# Designing a minibinder against a bacterial DUF985 protein

Phe132 offers an aromatic ring from a helix of the target, a bacterial DUF985 domain-containing protein. The surrounding site includes the stretch from Glu17 to Arg27 and the chain's end at Thr160. The binder has 64 residues and meets this surface mainly through its second and third helices. All structures and outcomes here are computed, so effects on binding are plausible estimates that have not been measured.

Target sequence: MPNEISANTIIKQLKLEPHLEGGYFCRSFTSPHTIADRPAMSAIYYLLTKEQPLGTLHRNRSDILHFWQHGSPVNYTLVSPTGIIENIVMGPDLMAGQQLQMLVPGGYWKASELLNGDHGLISEAVCPGFDFSDHELADVTQIQRDYPQHWDALSRLIST

Starting binder: NEEILNALEKEILKSKSKSFREGLLKIVKRIRRRAPTQSEEWFDHQAAFVRGEIRWQREEDAKQ

Modelled complex:
Amino acid sequence: MPNEISANTIIKQLKLEPHLEGGYFCRSFTSPHTIADRPAMSAIYYLLTKEQPLGTLHRNRSDILHFWQHGSPVNYTLVSPTGIIENIVMGPDLMAGQQLQMLVPGGYWKASELLNGDHGLISEAVCPGFDFSDHELADVTQIQRDYPQHWDALSRLIST
Amino acid sequence: NEEILNALEKEILKSKSKSFREGLLKIVKRIRRRAPTQSEEWFDHQAAFVRGEIRWQREEDAKQ
């Protein structure tokens, strides 16, 4: 415990800032190369903490490859465009089925949670690179309309 | 809070990037709509996000 790096230290060292979805992030890379007038790739660090334990439900048109980096496991809820729900744990315990690397294809809804521990640190690589036109936070009306069969699982994950 | 959001909107509108302006103004509109029912901590978190994006975009605009 005394020798473990804390969430606050990570925030300071990586210069993380509040994220719209919840948690903390910073841009670590934006490619100078372009594809169709977009950066070819961009990347962020993303951190969940005890005080900010939920990355609220959102989607992106880009593919996003996630890499677990440090801390506790992070629970993900994914919903495909056709309404298939998946629960995936990112973390280091391969024997428990945790994943070190996870693709969220473009168009999938995603939420993330820190259920236990001081923090969970993720890197995300986004292709094509992030643009605001690709990003959408979930709203209650949309999710009730499009995924009523999953409402009990999803309602608590939506930014209110 | 309204004074803060108005100041952020003025800064957003200075950007050369149409995508940035449109996207972040939509976010500020959402913050304004929700702020009356949210905690001060929620608002401070959201406002800090917008400030960080403005700072980042200002640096990107300067590369042109």
């Amino acid at each position: 415990m005394p020798n473990e790096i804390s969430a606050n230290t990570i925030i300071k060292q990586l210069k993380l800032e509040p994220h719209l979805e919840g948690g903390y992030f910073c841009r670590s890379f934006t490619s100078p190369h372009t594809i169709a007038d977009r950066p070819a790739m961009s990347a962020i660090y993303y951190l969940l903490t005890k005080e900010q334990p939920l990355g609220t439900l959102h989607r992106n048109r880009s593919d996003i490859l996630h890499f677990w980096q440090h801390g506790s496991p992070v629970n993900y809820t994914l919903v495909s465009p056709t309404g298939i729900i998946e629960n995936i744990v990112m973390g280091p315990d391969l024997m428990a089925g945790q994943q070190l690397q996870m693709l969220v294809p473009g168009g999938y809804w995603k939420a993330s949670e820190l259920l236990n521990g001081d923090h969970g640190l993720i890197s995300e690589a986004v292709c094509p690179g992030f643009d605001f036109s690709d990003h959408e936070l979930a709203d209650v009306t949309q999710i009730q309309r499009d995924y009523p069969q999953h409402w009990d699982a999803l309602s608590r994950l939506i930014s209110t | 809070n309204e004074e803060i959001l108005n100041a952020l909107e003025k800064e957003i509108l200075k950007s050369k990037s149409k995508s940035f302006r449109e996207g972040l103004l939509k976010i500020v509109k959402r913050i304004r709509r929700r702020a009356p029912t949210q905690s001060e901590e929620w608002f401070d978190h959201q406002a800090a996000f917008v400030r960080g994006e403005i700072r980042w975009q200002r640096e990107e605009d300067a590369k042109q």

Each trial makes one or more replacements in the incumbent, the best binder so far, and is compared with it.

## Trial 1

What happens on changing glutamate 53 to aspartate? The replacement is predicted to be strongly deleterious. In the third helix, Glu53 forms a salt bridge with target Arg27 and rests against target Phe132. Aspartate keeps the charge but may be too short to do both, and the variant has no reliable placement.

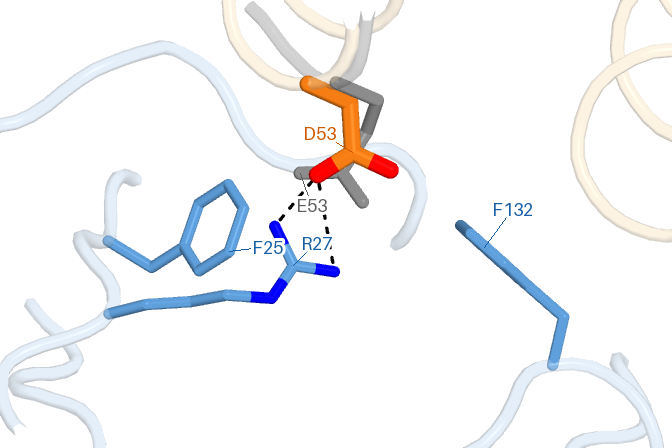
Glutamate 53 to aspartate near target Arg27 and Phe132, with the old side chain gray, the new one orange and target residues blue. Dashes in these pictures mark polar contacts in a single prediction; only those that persist from model to model count as bonds in the text.

## Trial 2

How does the binder fare with serine 19 to aspartate and glutamate 53 to lysine? The pair is predicted to be highly deleterious, leaving the binding geometry uncertain. Ser19, in the second helix, hydrogen-bonds to target Asp131. Aspartate there would face a like charge, as would Lys53 beside target Arg27, so either repulsion could be responsible.

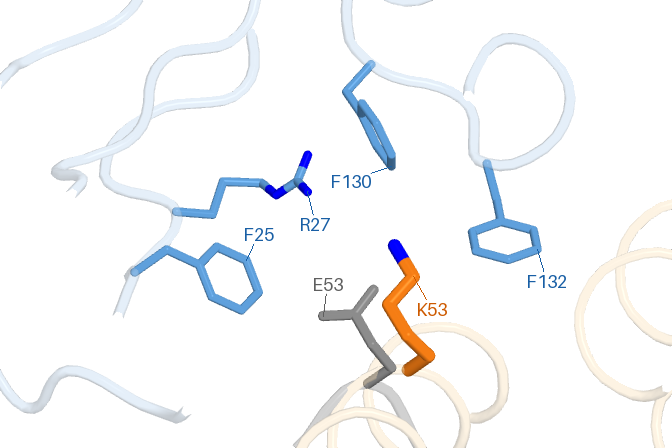
Glutamate 53 to lysine beside target Phe25, Arg27 and Phe132.

## Trial 3

What follows from arginine 34 to histidine, histidine 45 to aspartate and glutamate 53 to leucine? A strongly deleterious effect is predicted. Arg34 hydrogen-bonds to the target backbone at Ser159 and Thr160. His45 nestles against target Pro18, Tyr24 and Gln52 while bonding to the backbone of His19 and Gly23. These contacts and the Glu53 salt bridge are all at risk, and no dependable complex emerges.

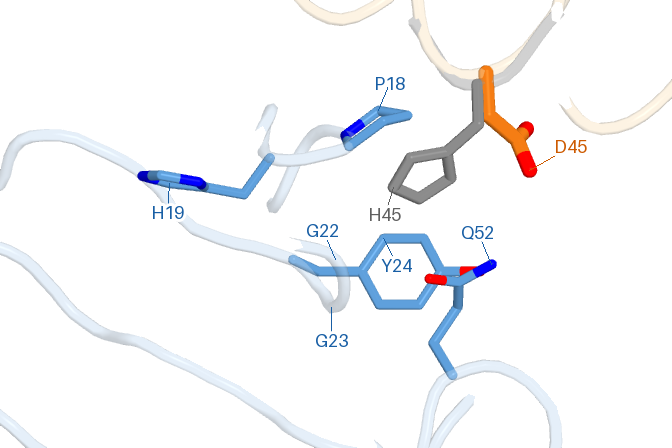
Histidine 45 to aspartate, overlaid on the earlier pose, among target Pro18, His19, Gly23, Tyr24 and Gln52.

## Trial 4

What do glutamate 53 to tyrosine and tryptophan 56 to glutamine do? Together they are predicted to be severely deleterious. Both original residues engage target Arg27, one by charge and the other with its broad ring. Giving up both may explain why the model cannot place the variant with confidence.

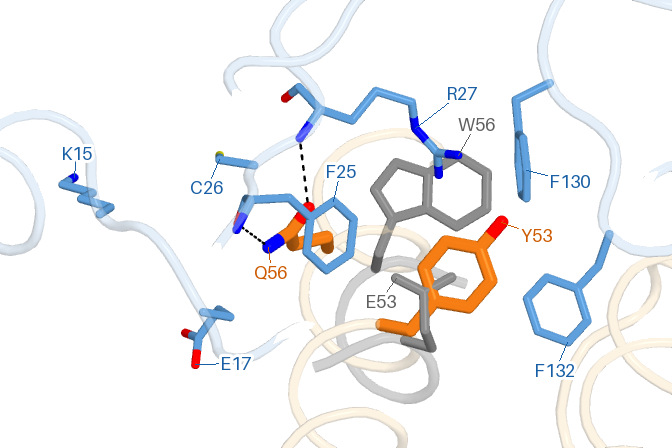
Glutamate 53 to tyrosine and tryptophan 56 to glutamine around target Phe25, Arg27 and Phe132.

## Trial 5

Does changing phenylalanine 20 to isoleucine matter? It is predicted to be neutral. Both side chains lie against target Phe132 from the second helix, suggesting that this contact needs no aromatic ring. The starting design remains the incumbent.

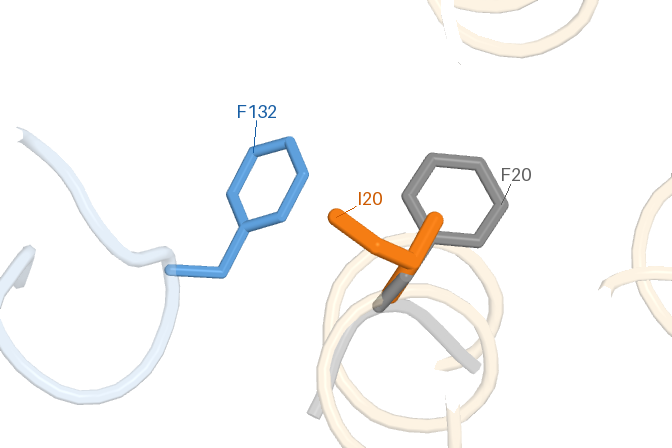
Phenylalanine 20 to isoleucine next to target Phe132.

## Trial 6

What comes of arginine 34 to asparagine, glutamine 38 to arginine and phenylalanine 49 to tyrosine? The set is predicted to be beneficial and becomes the incumbent. Asn34 and the loop residue Arg38 keep backbone hydrogen bonds to target Thr160, though the bond to Ser159 goes. Tyr49 still covers target Pro18, His19, Leu20 and Phe25, but both it and binder Ile27 lose touch with Phe132. Arg38 may suit the target's terminal carboxylate, yet no replacement can be credited alone.

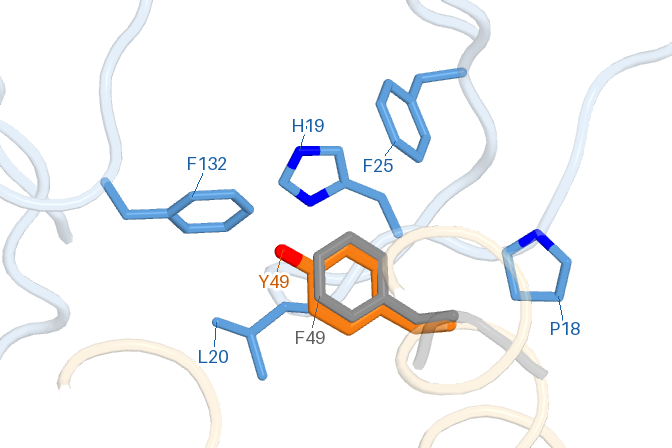
Phenylalanine 49 to tyrosine among target Pro18, His19, Leu20, Phe25 and Phe132.

## Trial 7

How do phenylalanine 20 to isoleucine and glutamate 53 to aspartate act together? The prediction is strongly deleterious, with no trustworthy docking. Judging by the earlier single replacements, the likely cause is Asp53 falling short of target Arg27 and Phe132.

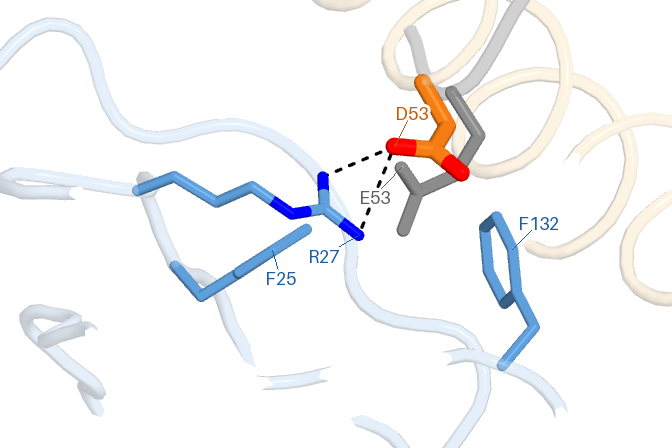
Glutamate 53 to aspartate with target Phe25, Arg27 and Phe132.

## Trial 8

What is the effect of isoleucine 27 to threonine? It is predicted to be beneficial and is carried forward. Ile27, in the second helix, presses on target Leu20, which the smaller threonine only grazes. Meanwhile binder Trp56 gains contact with target Phe132, so less bulk here may let the helices settle more favorably.

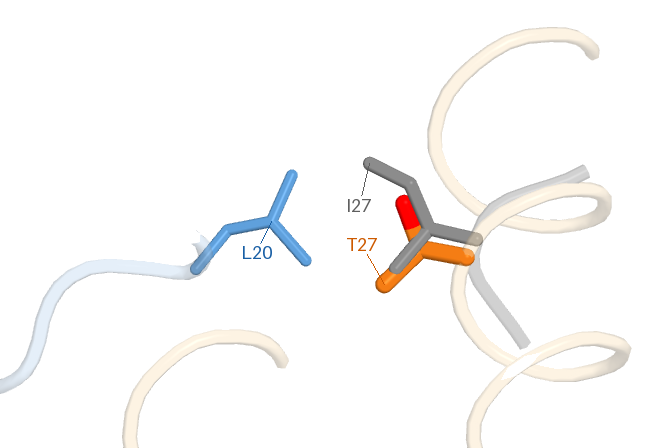
Isoleucine 27 to threonine beside target Leu20.

## Trial 9

What about leucine 24 to glutamine with arginine 38 to lysine? This pair is predicted to be deleterious. Leu24 leans on target Phe132, whereas polar glutamine scarcely meets it. Lys38 touches and hydrogen-bonds to target Thr160, but no longer through the backbone. Either change could carry the cost.

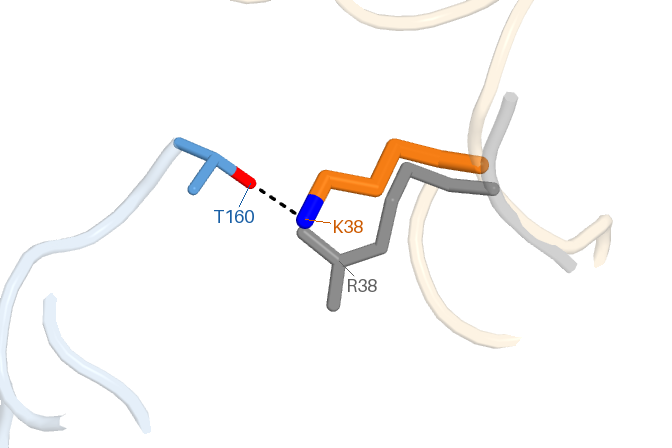
Arginine 38 to lysine at target Thr160.

## Trial 10

How does tryptophan 42 to tyrosine turn out? A large deleterious effect is predicted. Both residues merely brush target Thr160, but the binder shifts: Asn34 stops packing against Thr160, and His45 loses target Tyr24 and its bond to Gly23. Trp42 may help position the third helix despite making little direct contact.

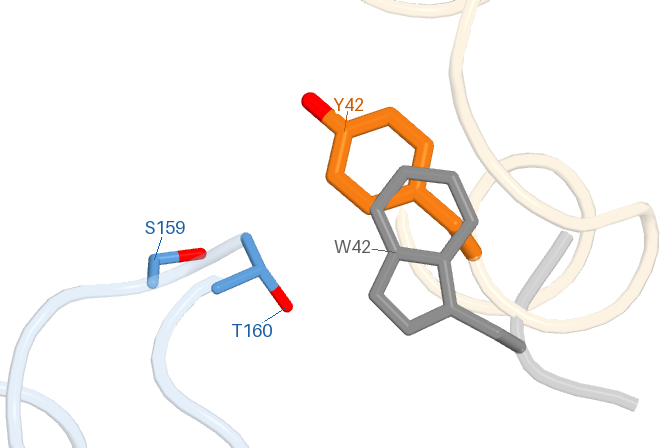
Tryptophan 42 to tyrosine near target Ser159 and Thr160.

## Trial 11

What results from leucine 24 to alanine and arginine 55 to phenylalanine? They are predicted to be highly deleterious, and the arrangement becomes uncertain. Alanine probably cannot reach target Phe132 as leucine does, and phenylalanine cannot form Arg55's salt bridge with target Glu17. Their separate costs are unknown.

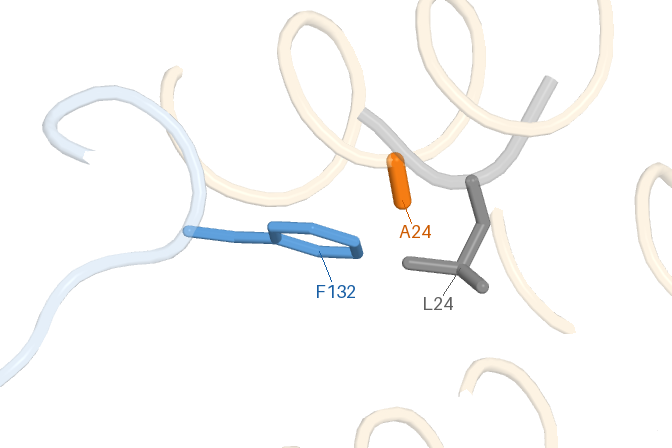
Leucine 24 to alanine opposite target Phe132.

## Trial 12

What if the replacements are serine 19 to asparagine, phenylalanine 20 to aspartate and glutamine 46 to glutamate? The combination is predicted to be severely deleterious, with no convincing fit. It alters the hydrogen-bond partners of target Asp131 and the Leu20 backbone. It also puts a charge where Phe20 meets target Phe132, probably a poor match for that nonpolar ring.

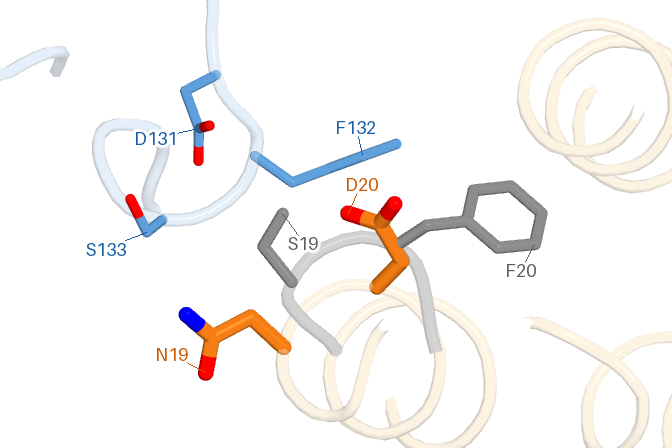
Serine 19 to asparagine and phenylalanine 20 to aspartate by target Asp131, Phe132 and Ser133.

## Trial 13

What does glutamine 46 to glutamate do alone? It is predicted to be strongly deleterious, leaving the binder without a reliable position. From the third helix, Gln46 hydrogen-bonds to the backbone of target Leu20. Glutamate has a similar shape but no side-chain donor, and its charge may clash with a backbone carbonyl. This could suffice to explain trial 12.

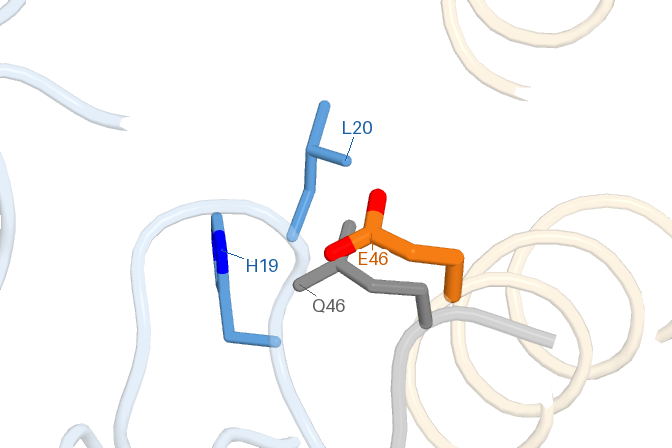
Glutamine 46 to glutamate near target His19 and Leu20.

## Trial 14

How do arginine 38 to tyrosine and tyrosine 49 to asparagine fare? The predicted effect is highly deleterious, and no credible complex forms. Arg38's bond to target Thr160 is put at risk, while small, polar asparagine probably cannot cover target Pro18, His19, Leu20 and Phe25 as Tyr49 does.

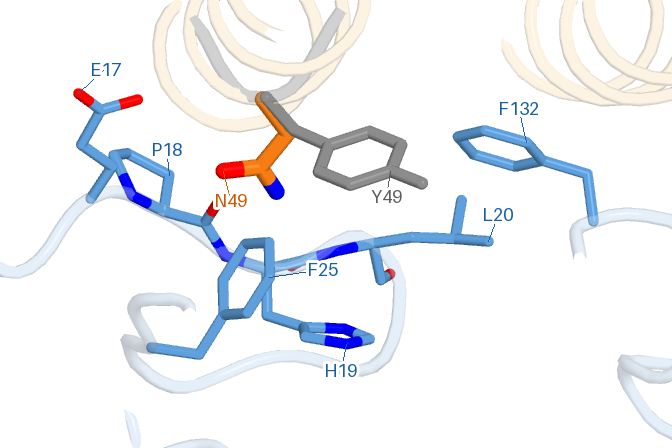
Tyrosine 49 to asparagine, overlaid on the earlier pose, among target Pro18, His19, Leu20 and Phe25.

## Trial 15

What follows from phenylalanine 20 to leucine and glutamine 57 to histidine? The pair is predicted to be deleterious. Leu20 keeps contact with target Phe132, and His57 packs against that ring, which glutamine hardly reached. Binder Trp56 loses it, however, suggesting that the new contact displaces a more useful one.

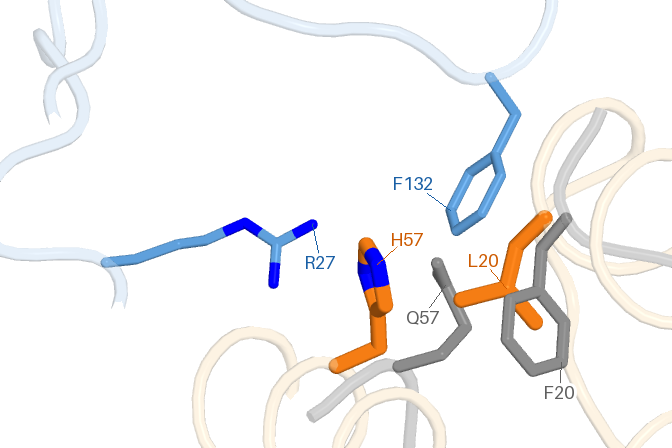
Phenylalanine 20 to leucine and glutamine 57 to histidine around target Arg27 and Phe132.

## Trial 16

What happens with glutamate 2 to aspartate, asparagine 34 to leucine and tyrosine 49 to phenylalanine? The trio is predicted to be strongly deleterious. Position 2, in the first helix, makes no lasting target contact either way, and Phe49 keeps tyrosine's partners. Leu34 touches target Thr160 without asparagine's hydrogen bond, and binder Trp56 loses target Phe132. These losses may matter, but the cause is not isolated.

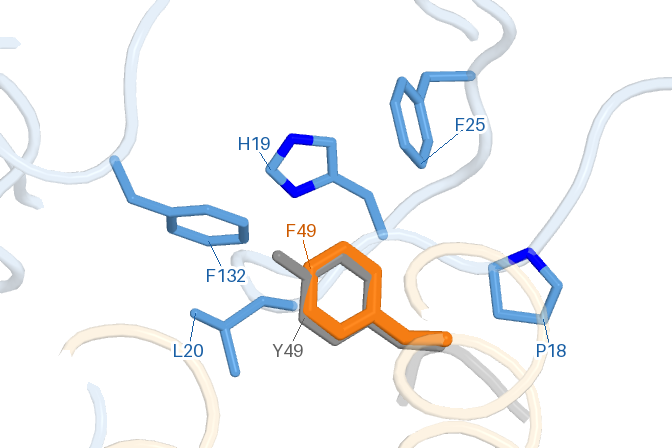
Tyrosine 49 to phenylalanine against target Pro18, His19, Leu20 and Phe25.

## Trial 17

What about leucine 24 to methionine and tyrosine 49 to tryptophan? A large deleterious effect is predicted. Met24 retains target Phe132, Trp49 adds it to tyrosine's partners, and binder Arg30 gains a backbone bond to target Ser159. Trp56 loses Phe132, perhaps through crowding, but the contacts do not explain so large a drop.

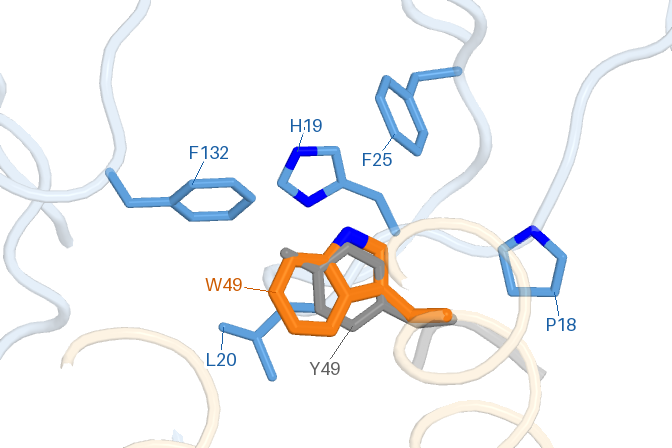
Tyrosine 49 to tryptophan among target Pro18, His19, Leu20, Phe25 and Phe132.

## Trial 18

What do arginine 30 to phenylalanine and glutamine 46 to lysine bring? They are predicted to be beneficial, giving a new incumbent. Arg30 rests on target Leu137, while Phe30 also reaches Leu20 and Ser159. Lys46 preserves the backbone hydrogen bond to target Leu20 and now packs against that residue too. Fuller burial of this leucine plausibly helps, through either replacement or both.

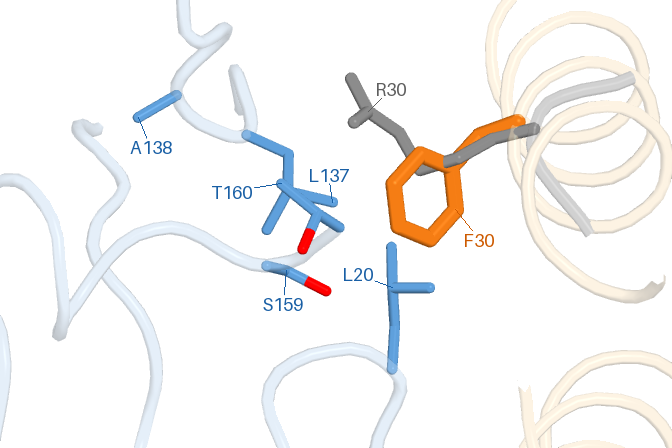
Arginine 30 to phenylalanine near target Leu20, Leu137 and Ser159.

## Trial 19

How does phenylalanine 20 to tryptophan compare? It is predicted to be deleterious. The larger ring still meets target Phe132, but binder Trp56 no longer does, so extra bulk may disturb the packing there.

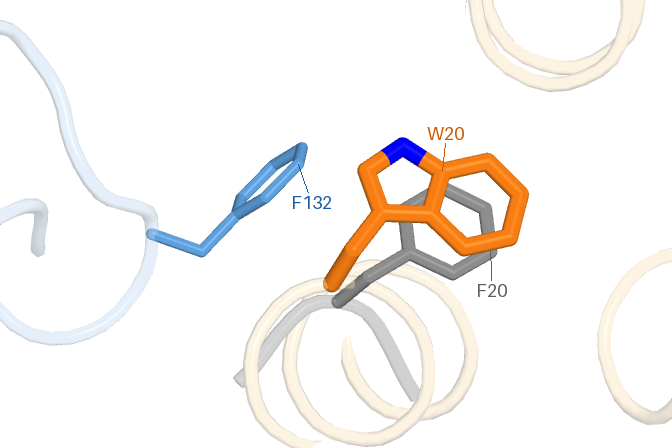
Phenylalanine 20 to tryptophan beside target Phe132.

## What the target wants

The best design comes from trial 18 and carries Thr27, Phe30, Asn34, Arg38, Lys46 and Tyr49. It is predicted to be a large improvement on the start, with a confidently modelled interface.

Final binder: NEEILNALEKEILKSKSKSFREGLLKTVKFIRRNAPTRSEEWFDHKAAYVRGEIRWQREEDAKQ

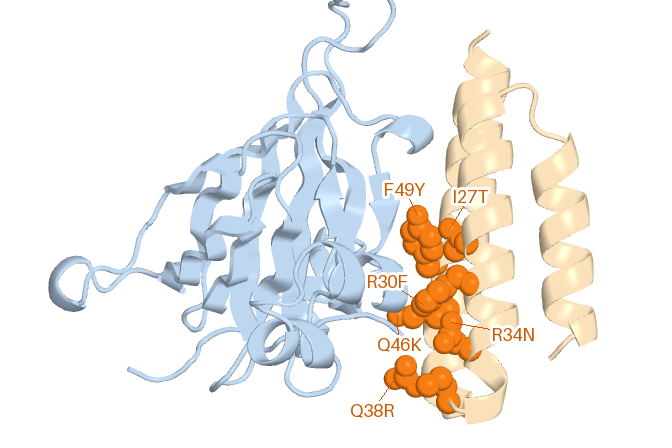
The final complex, with the target pale blue, the binder pale orange and side chains that differ from the start as orange spheres.

Around target Phe132, the predictions favor moderately sized nonpolar residues at binder positions 20 and 24, with room for Trp56. Around target Leu20, they favor a small Thr27, aromatic Phe30 and Tyr49, and a hydrogen-bond donor at 46.

The favored polar contacts pair binder Glu53 with target Arg27, Arg55 with Glu17, Ser19 with Asp131, and His45 with the His19 and Gly23 backbone. Asn34 and Arg38 meet the target's end at Thr160. Many of these preferences rest on combined replacements and remain tentative.

The clearest predicted warnings come from single replacements: avoid shortening Glu53, placing glutamate at 46, exchanging Trp42 for tyrosine or enlarging Phe20 to tryptophan.